# A minibinder against an Fe/B12 periplasmic-binding domain protein

The starting design is a 65-residue minibinder that lays its second strand alongside a strand of its target, an Fe/B12 periplasmic-binding domain-containing protein from the Terrabacteria group. All structures and changes in binding described here are computed, and none is measured experimentally.

Target sequence: MTDDIESMYVGIEYLGVGLDSFNPLSQQKRLKFKDLAGLSFIVVQDIGPWRQVVEDNIPDASFLYQENLSAMSKISEYSNFPFFFSNLSQEAPTTINRFGKGNRNALQIDDPQNKMVFYGTYLKRERPVVQPILKEIVKDWPK

Starting binder sequence: MFRFTLSDETVEEPGLEDGETVTLGFRDVLPEPSENEVVIKISPDPNATDPDDAYEVIIVRLKRR

Modelled complex:
Amino acid sequence: MTDDIESMYVGIEYLGVGLDSFNPLSQQKRLKFKDLAGLSFIVVQDIGPWRQVVEDNIPDASFLYQENLSAMSKISEYSNFPFFFSNLSQEAPTTINRFGKGNRNALQIDDPQNKMVFYGTYLKRERPVVQPILKEIVKDWPK
Amino acid sequence: MFRFTLSDETVEEPGLEDGETVTLGFRDVLPEPSENEVVIKISPDPNATDPDDAYEVIIVRLKRR
Repeated sequence: MTDDIESMYVGIEYLGVGLDSFNPLSQQKRLKFKDLAGLSFIVVQDIGPWRQVVEDNIPDASFLYQENLSAMSKISEYSNFPFFFSNLSQEAPTTINRFGKGNRNALQIDDPQNKMVFYGTYLKRERPVVQPILKEIVKDWPK
Repeated sequence: MFRFTLSDETVEEPGLEDGETVTLGFRDVLPEPSENEVVIKISPDPNATDPDDAYEVIIVRLKRR
């Protein structure tokens, strides 16, 4: 018998890509994962569930996994490799720095796999403590 | 206002009571919660029962004694 588990919708994460302004793909209005085929990306190792999504949906892509955000920032400063971002990360200082240091355009990926629905999950008996926190998370979830 | 990155950092956010913190991170890198901590899983799985779900975001609330 499972515990009384309750979950609550919190928001959707949408994946985008930062592409070199000189890459013709950066001018695409309906960029798809398949359009990125064969490219090499810099990626932080700890991108969670997005790792499998990008590996599964971009044919013949190479992923240059970086140990951490500091390493990511350094390589992005001295290269024009594309990188992924999301509505959750686009306001993070390291993401802002990566766009500001390079000449990259931010593009949304126009595929169903570009989004991921997130839920807050907790034991029902903990609802009074948990729900005020979750409501703040929902309220502040980036669009 | 919360800002999220997929990280294992402890952050201070507006709207928390004094002595409360929110820790965001993957379950596999966060230590086991203490008795003063409540665990909230934020993940794409609404039934977060898979113990091998390495991409869970864990929010931990700390209360002082």

Binder K41 and S43 form backbone-to-backbone hydrogen bonds with target T121 and Y119, respectively. On the same binder strand, V38 and I40 rest against helical target residues (E126 and V129 for the former, V130, I133 and L134 for the latter), while I42 meets target F118.

In the following binder loop, P44 contacts target P49, M116 and F118, P46 lies on target Y119, and A48 meets target T121. Binder F4, near the N-terminus, sits against target I137 and W141, and binder Y55, on the third strand, covers target G48 and P49. Every substitution below is in the binder and is made on the running best.

## The paired strand and its flanking contacts

Candidate 1, P46→Y, leaves predicted binding about level. The loop proline lies on target Y119 and hydrogen-bonds through its backbone to target T121, whereas the tyrosine rests on target S7. The binder shifts, bringing its L30 onto target T121 but giving up contacts around target G48 and P49, so the changes may offset one another.

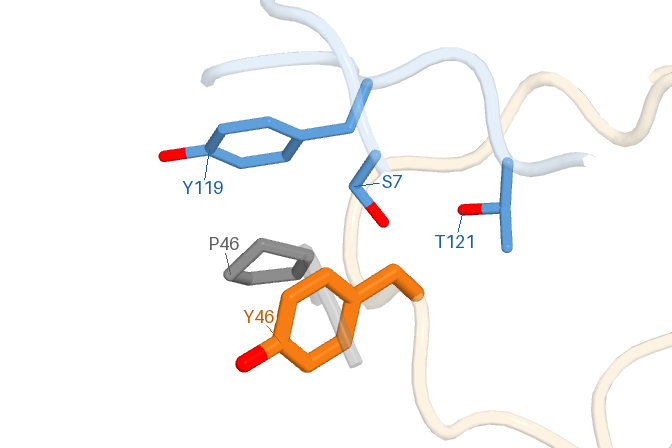
P46→Y with target S7, Y119 and T121, showing the old side chain in gray, the new one in orange and target residues in blue. Throughout, dashed lines are the polar contacts of just the one model drawn; the text counts only contacts that most of the models share.

Candidate 2 carries Y55→Q and is neutral in the calculation. The tyrosine covers target G48 and P49, while the glutamine finds no stable partner and the binder moves. Aromatic rings often stack well on proline, but this contact appears dispensable.

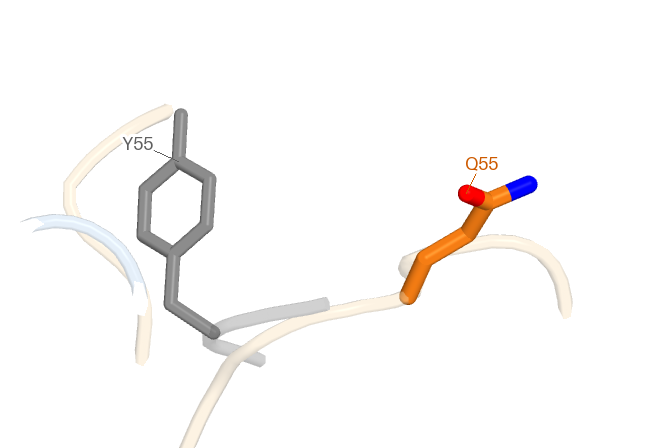
Y55→Q with the old binder superposed on the new pose and no target residue near enough to draw.

With K41→M, candidate 3 shows little predicted change. The bond to target T121 persists, as is reasonable for an interaction between backbones. Elsewhere, binder F4 leaves target I137 and binder P46 loses its hydrogen bond to target T121, at no evident cost.

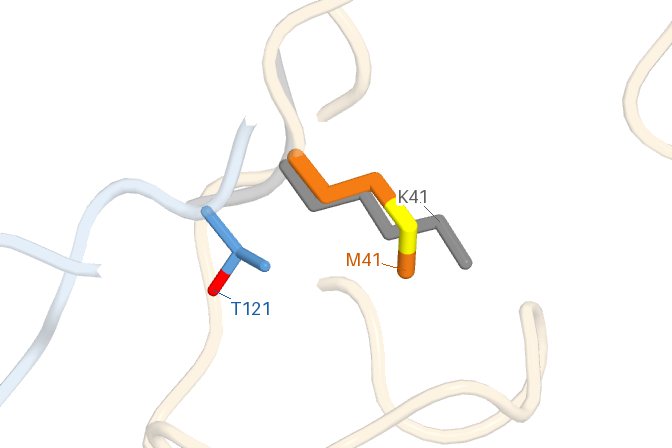
K41→M beside target T121.

Candidate 4 combines F2→W and F4→I, and the calculation has no clear preference. Binder F2 only grazes target I137, whereas the larger tryptophan settles on target L88 in a shifted pose. At position 4, the smaller isoleucine keeps target I137 but loses target W141. Nonpolar contact seems to be redistributed without net benefit.

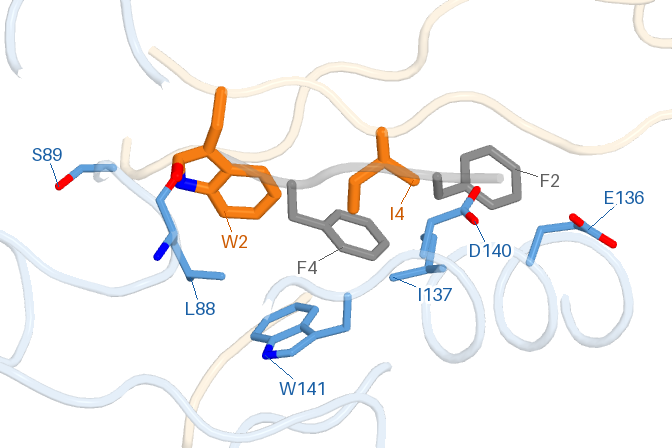
F2→W and F4→I with target L88, S89, I137 and W141 among the residues drawn, and the old binder overlaid on the new pose.

Candidate 5, I42→K with T49→A, gives a predicted loss. Beforehand, binder I42 sits against target F118 and binder T49 brushes target I5. The variant cannot be placed reliably, so its contacts are unknown. A charge next to an aromatic, nonpolar surface is a plausible cause, although neither substitution is tested alone.

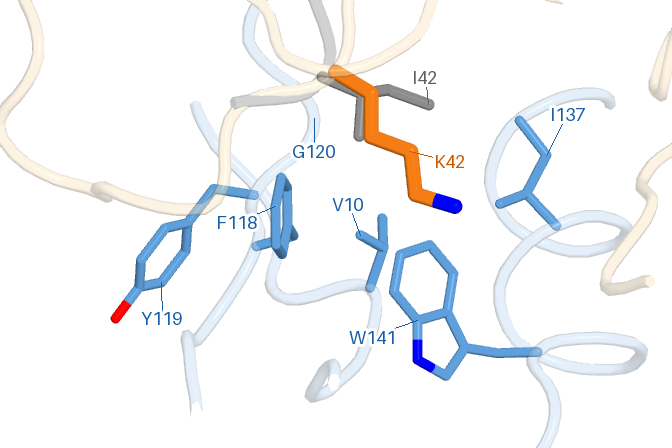
I42→K with the variant placed on the earlier pose, among target V10, F118, Y119, G120, I137 and W141.

In candidate 6, F2→R and K41→R together make no appreciable computed difference. Binder R2 loses the phenylalanine's faint contact with target I137. Binder R41 preserves the strand pairing and adds a hydrogen bond with target T121, but the pose shifts and binder P46 loses its own bond to that residue.

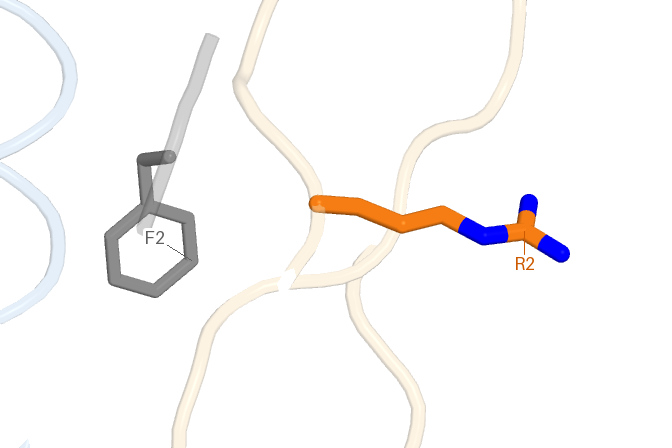
F2→R with the old binder superposed on the new pose and no target residue within drawing range.

## The N-terminus and outlying loops

Candidate 7 pairs F2→R with F26→Y and is also predicted to be neutral. The arginine again has no lasting partner, and the tyrosine only skims target D46 from a previously unengaged loop position. As the binder moves, its P46 gains target S7 but loses the bond to target T121, its A54 replaces its Y55 on target G48, and its P44 leaves target P49.

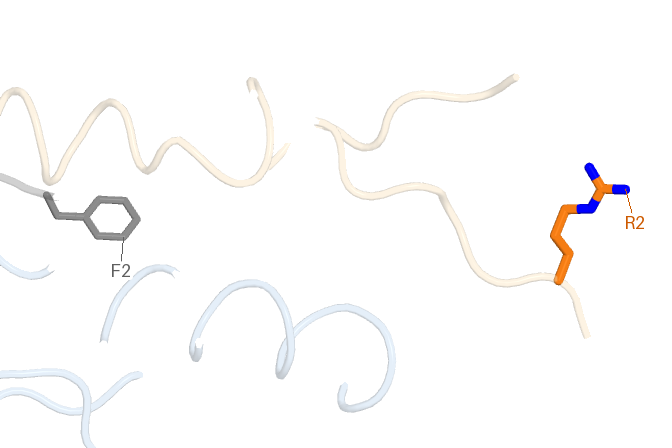
F2→R in this candidate's pose, with the old binder overlaid and no target residue close enough to show.

For candidate 8, E32→P, the prediction is essentially unchanged. Proline removes a charge and restricts the loop backbone, but neither residue holds a contact with the target, which may explain the indifference despite a shift in pose.

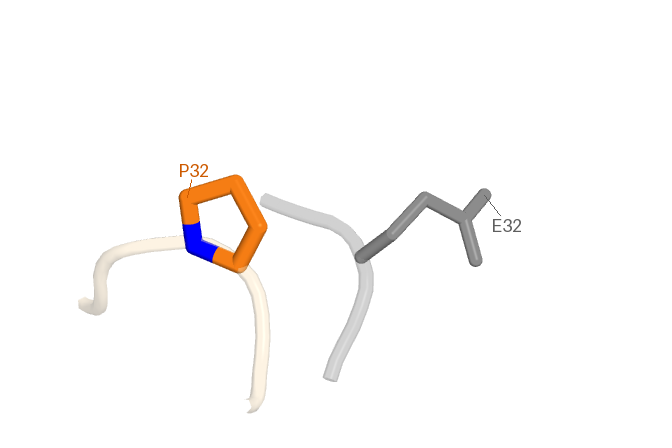
E32→P, with no target residue near enough to draw.

Candidate 9, K63→D, is neither favored nor disfavored. The charge reversal lies in a loop near the C-terminus, and although the binder shifts, neither side chain engages the target consistently. The starting design remains the running best.

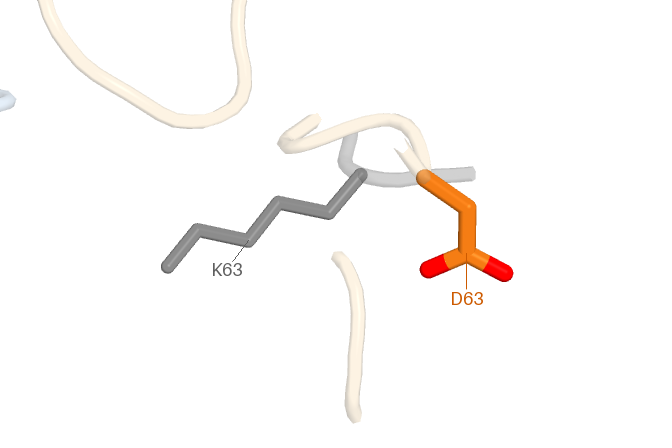
K63→D with the old binder laid over the new pose and no target residue in range.

## The N-terminal segment and the loop after the paired strand

Candidate 10 introduces L6→F and A48→L, yielding a predicted gain. Binder L6 has no stable partner, but the phenylalanine reaches target I137. At position 48, leucine keeps the alanine's contact with target T121 and extends to target I5. Binder F2 also gains target F85, while binder Y55 leaves target G48.

Both larger side chains plausibly cover additional nonpolar surface, though their contributions cannot be separated. The pair is carried forward in the running best.

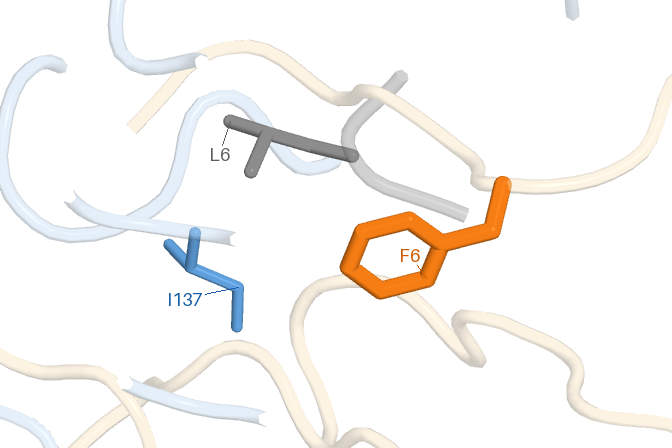
L6→F beside target I137, with the old binder superposed on the new pose.

Candidate 11, S43→F with P46→S, is strongly disfavored by the calculation. In the running best, binder S43 pairs with the backbone of target Y119, and binder P46 lies on that tyrosine while bonding to target T121. No dependable placement emerges for the variant. A bulky ring may crowd the strand pairing, and serine may loosen the loop. The earlier tolerance of tyrosine at position 46 points toward position 43, without proving it responsible.

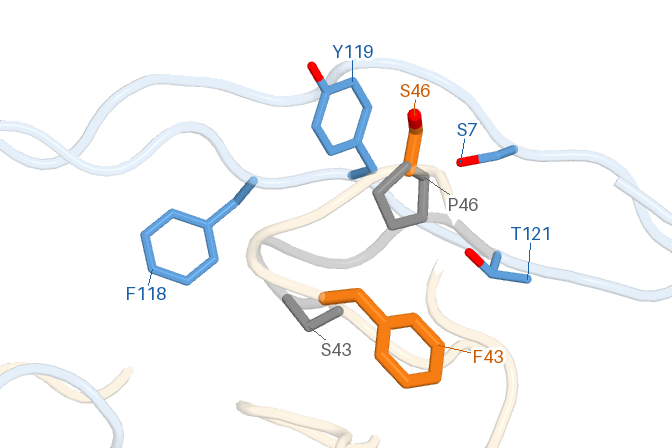
S43→F and P46→S with target S7, F118, Y119 and T121.

M1→L and P46→T leave candidate 12 on a par with the running best in the calculation. Binder M1 pairs with the backbone of target I47 and contacts target L88 and F118, whereas leucine makes a backbone hydrogen bond to target E13. Threonine keeps target Y119 and adds target S7, but lacks the bond to target T121. Binder L48 gains target Y122 and L123 as binder F2 loses target F85 and S86, suggesting an even trade.

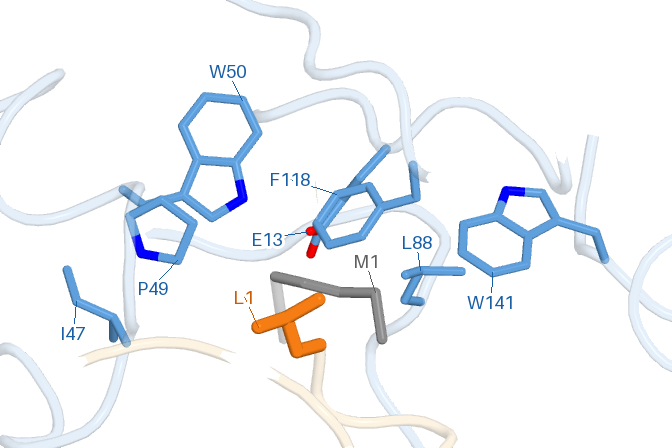
M1→L with target E13, I47, P49, W50, L88, F118 and W141.

Candidate 13 carries F2→Y, with no clear predicted effect. In the running best, the phenylalanine nestles among target L15, I47, W50, F84, F85, S86 and S89, yet the tyrosine holds no consistent contact. The contacts do not explain why leaving this largely nonpolar pocket costs so little.

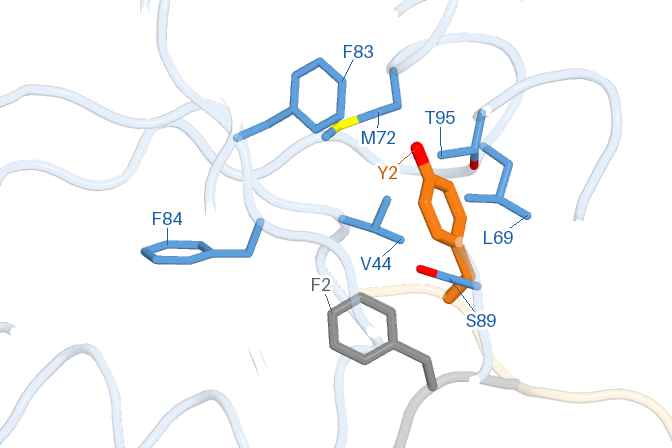
F2→Y with target V44, L69, M72, F83, F84, S89 and T95.

The calculation disfavors candidate 14, which joins V39→T to L48→M. Strand position 39 stays at the fringe of target T121 and Y122 with either side chain. Methionine retains target T121 but loses the leucine's contact with target I5, and binder P46 loses its bond to target T121. Branched leucine may fit this surface better than flexible methionine, though the more polar threonine could also contribute.

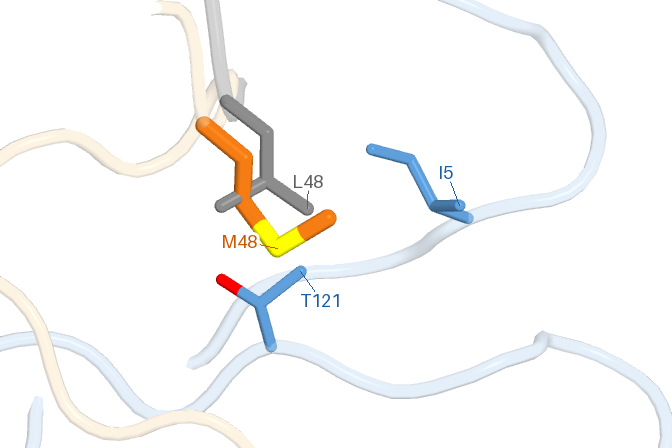
L48→M with target I5 and T121.

## The second strand and neighboring loops

Candidate 15, A54→T, is computed to be roughly equivalent to the running best. The loop alanine lightly brushes target G48 and P49, and threonine brushes only the glycine. Binder F2 loses target S86, but the added bulk and hydroxyl establish no new interaction.

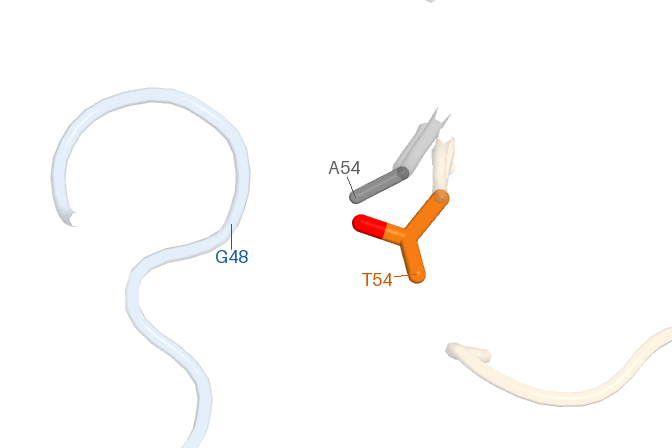
A54→T beside target G48.

Candidate 16, K41→L, is favored by the calculation. The backbone pairing with target T121 is unchanged, and the differences appear in the following loop. Binder P46 moves its backbone hydrogen bond from target T121 to target S7, binder L48 exchanges packing against target T121 for a backbone hydrogen bond to it, and binder T49 settles on target I5.

Leucine may help seat this loop indirectly. Charge removal alone is a doubtful explanation, since methionine here is neutral, albeit in the starting design. L41 joins F6 and L48 in the running best.

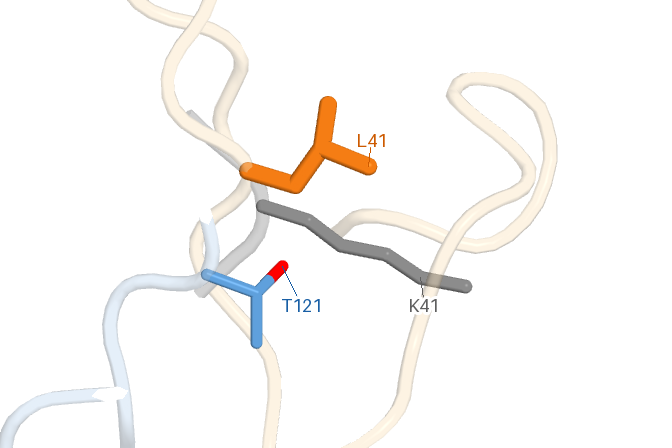
K41→L beside target T121.

With F2→M and D8→G, candidate 17 shows a predicted loss. In the current running best, binder F2 only grazes target E13, L88 and S89, and binder D8 grazes target L69. Neither replacement keeps a stable contact. The binder shifts, its M1 leaves target F118, and its Y55 moves from target G48 to target F118. Because position 2 tolerates several other residues, extra flexibility from glycine is a possible cause, but that effect is not isolated.

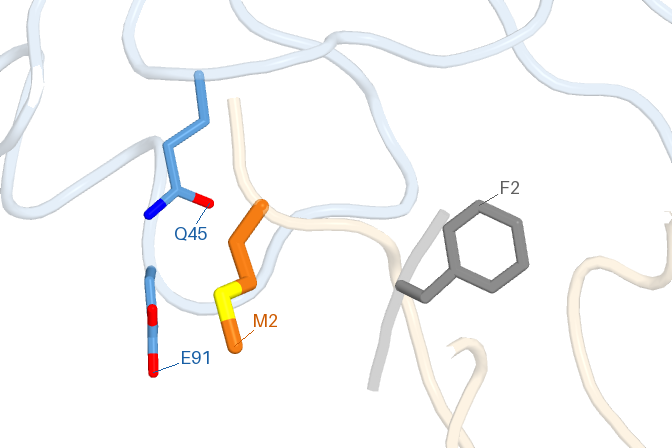
F2→M with target Q45 and E91, and the old binder overlaid on the new pose.

P44→T, in candidate 18, leaves the prediction about where it stands. Threonine contacts target M116 and F118 as proline does, suggesting that another compact side chain can serve here. Binder F6 gains target L69, binder Y55 trades target G48 for target F118, and binder I40 loses target G120.

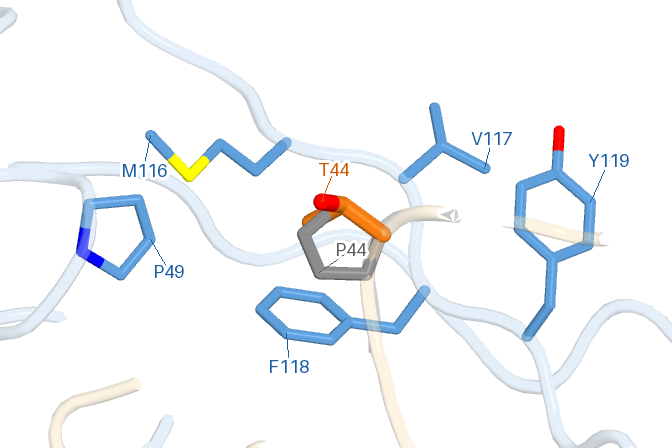
P44→T with target P49, M116, V117, F118 and Y119.

Candidate 19, E37→D, produces a predicted gain. Both acidic side chains make only marginal contact with target E126 from the second strand. Farther away, binder T5 gains target I47 and binder D8 hydrogen-bonds to the backbone of target L69 and S70, while binder I40 and V60 lose target G120 and I133, respectively. A better-anchored N-terminal segment may underlie the gain, but the local contacts do not explain how a shorter side chain brings this about. D37 is retained.

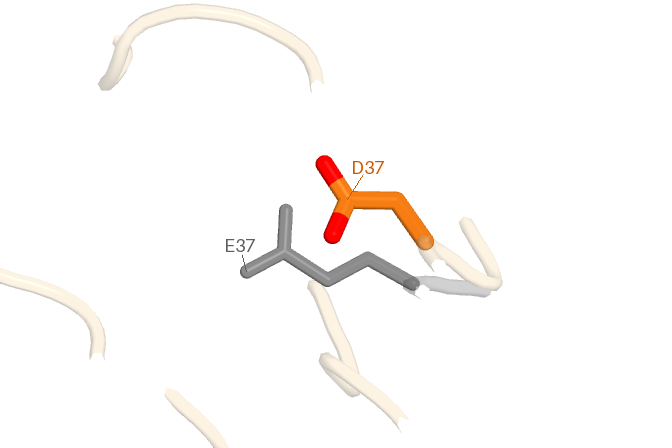
E37→D, with no target residue close enough to draw.

## The interface as a whole

The best design overall is candidate 19, which carries L6→F, E37→D, K41→L and A48→L. It shows a large predicted gain over the starting design, and its interface is modelled with confidence.

Final binder sequence: MFRFTFSDETVEEPGLEDGETVTLGFRDVLPEPSENDVVILISPDPNLTDPDDAYEVIIVRLKRR

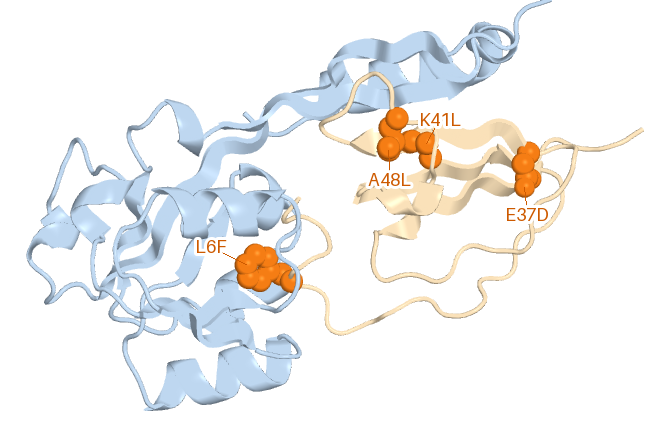
The whole final complex, with the target in pale blue, the binder in pale orange and side chains that differ from the start as orange spheres.

The predictions favor a binder whose positions 41 and 43 pair through the backbone with target T121 and Y119. Leucine is favored at 41, and a small serine is retained at 43. Nonpolar binder V38 and I40 cover the target helix from E126 to L134, although neither is varied. In the next loop, proline or threonine suits position 44 against target M116 and F118, and position 46 against target Y119. Leucine at 48, near target I5 and T121, is favored jointly with phenylalanine at 6.

The N-terminal segment supplies a second contact area. In the final model, binder F6 lies against target V44, L69, S89 and T95, binder D8 offers hydrogen-bonding groups to target L69 and S70, and binder F2 occupies the pocket around target W50 and F85. These placements vary between models, and position 2 accepts quite different residues, so they are less certain guides than the strand pairing. Aspartate is preferred to glutamate at binder position 37, apparently indirectly.

The calculation disfavors lysine at 42 with alanine at 49, threonine at 39 with methionine at 48, methionine at 2 with glycine at 8 and, most strongly, phenylalanine at 43 with serine at 46. Since each loss involves a pair, the cautious inference is to keep binder position 42 nonpolar, 43 small, 48 as leucine and 8 able to form side-chain hydrogen bonds.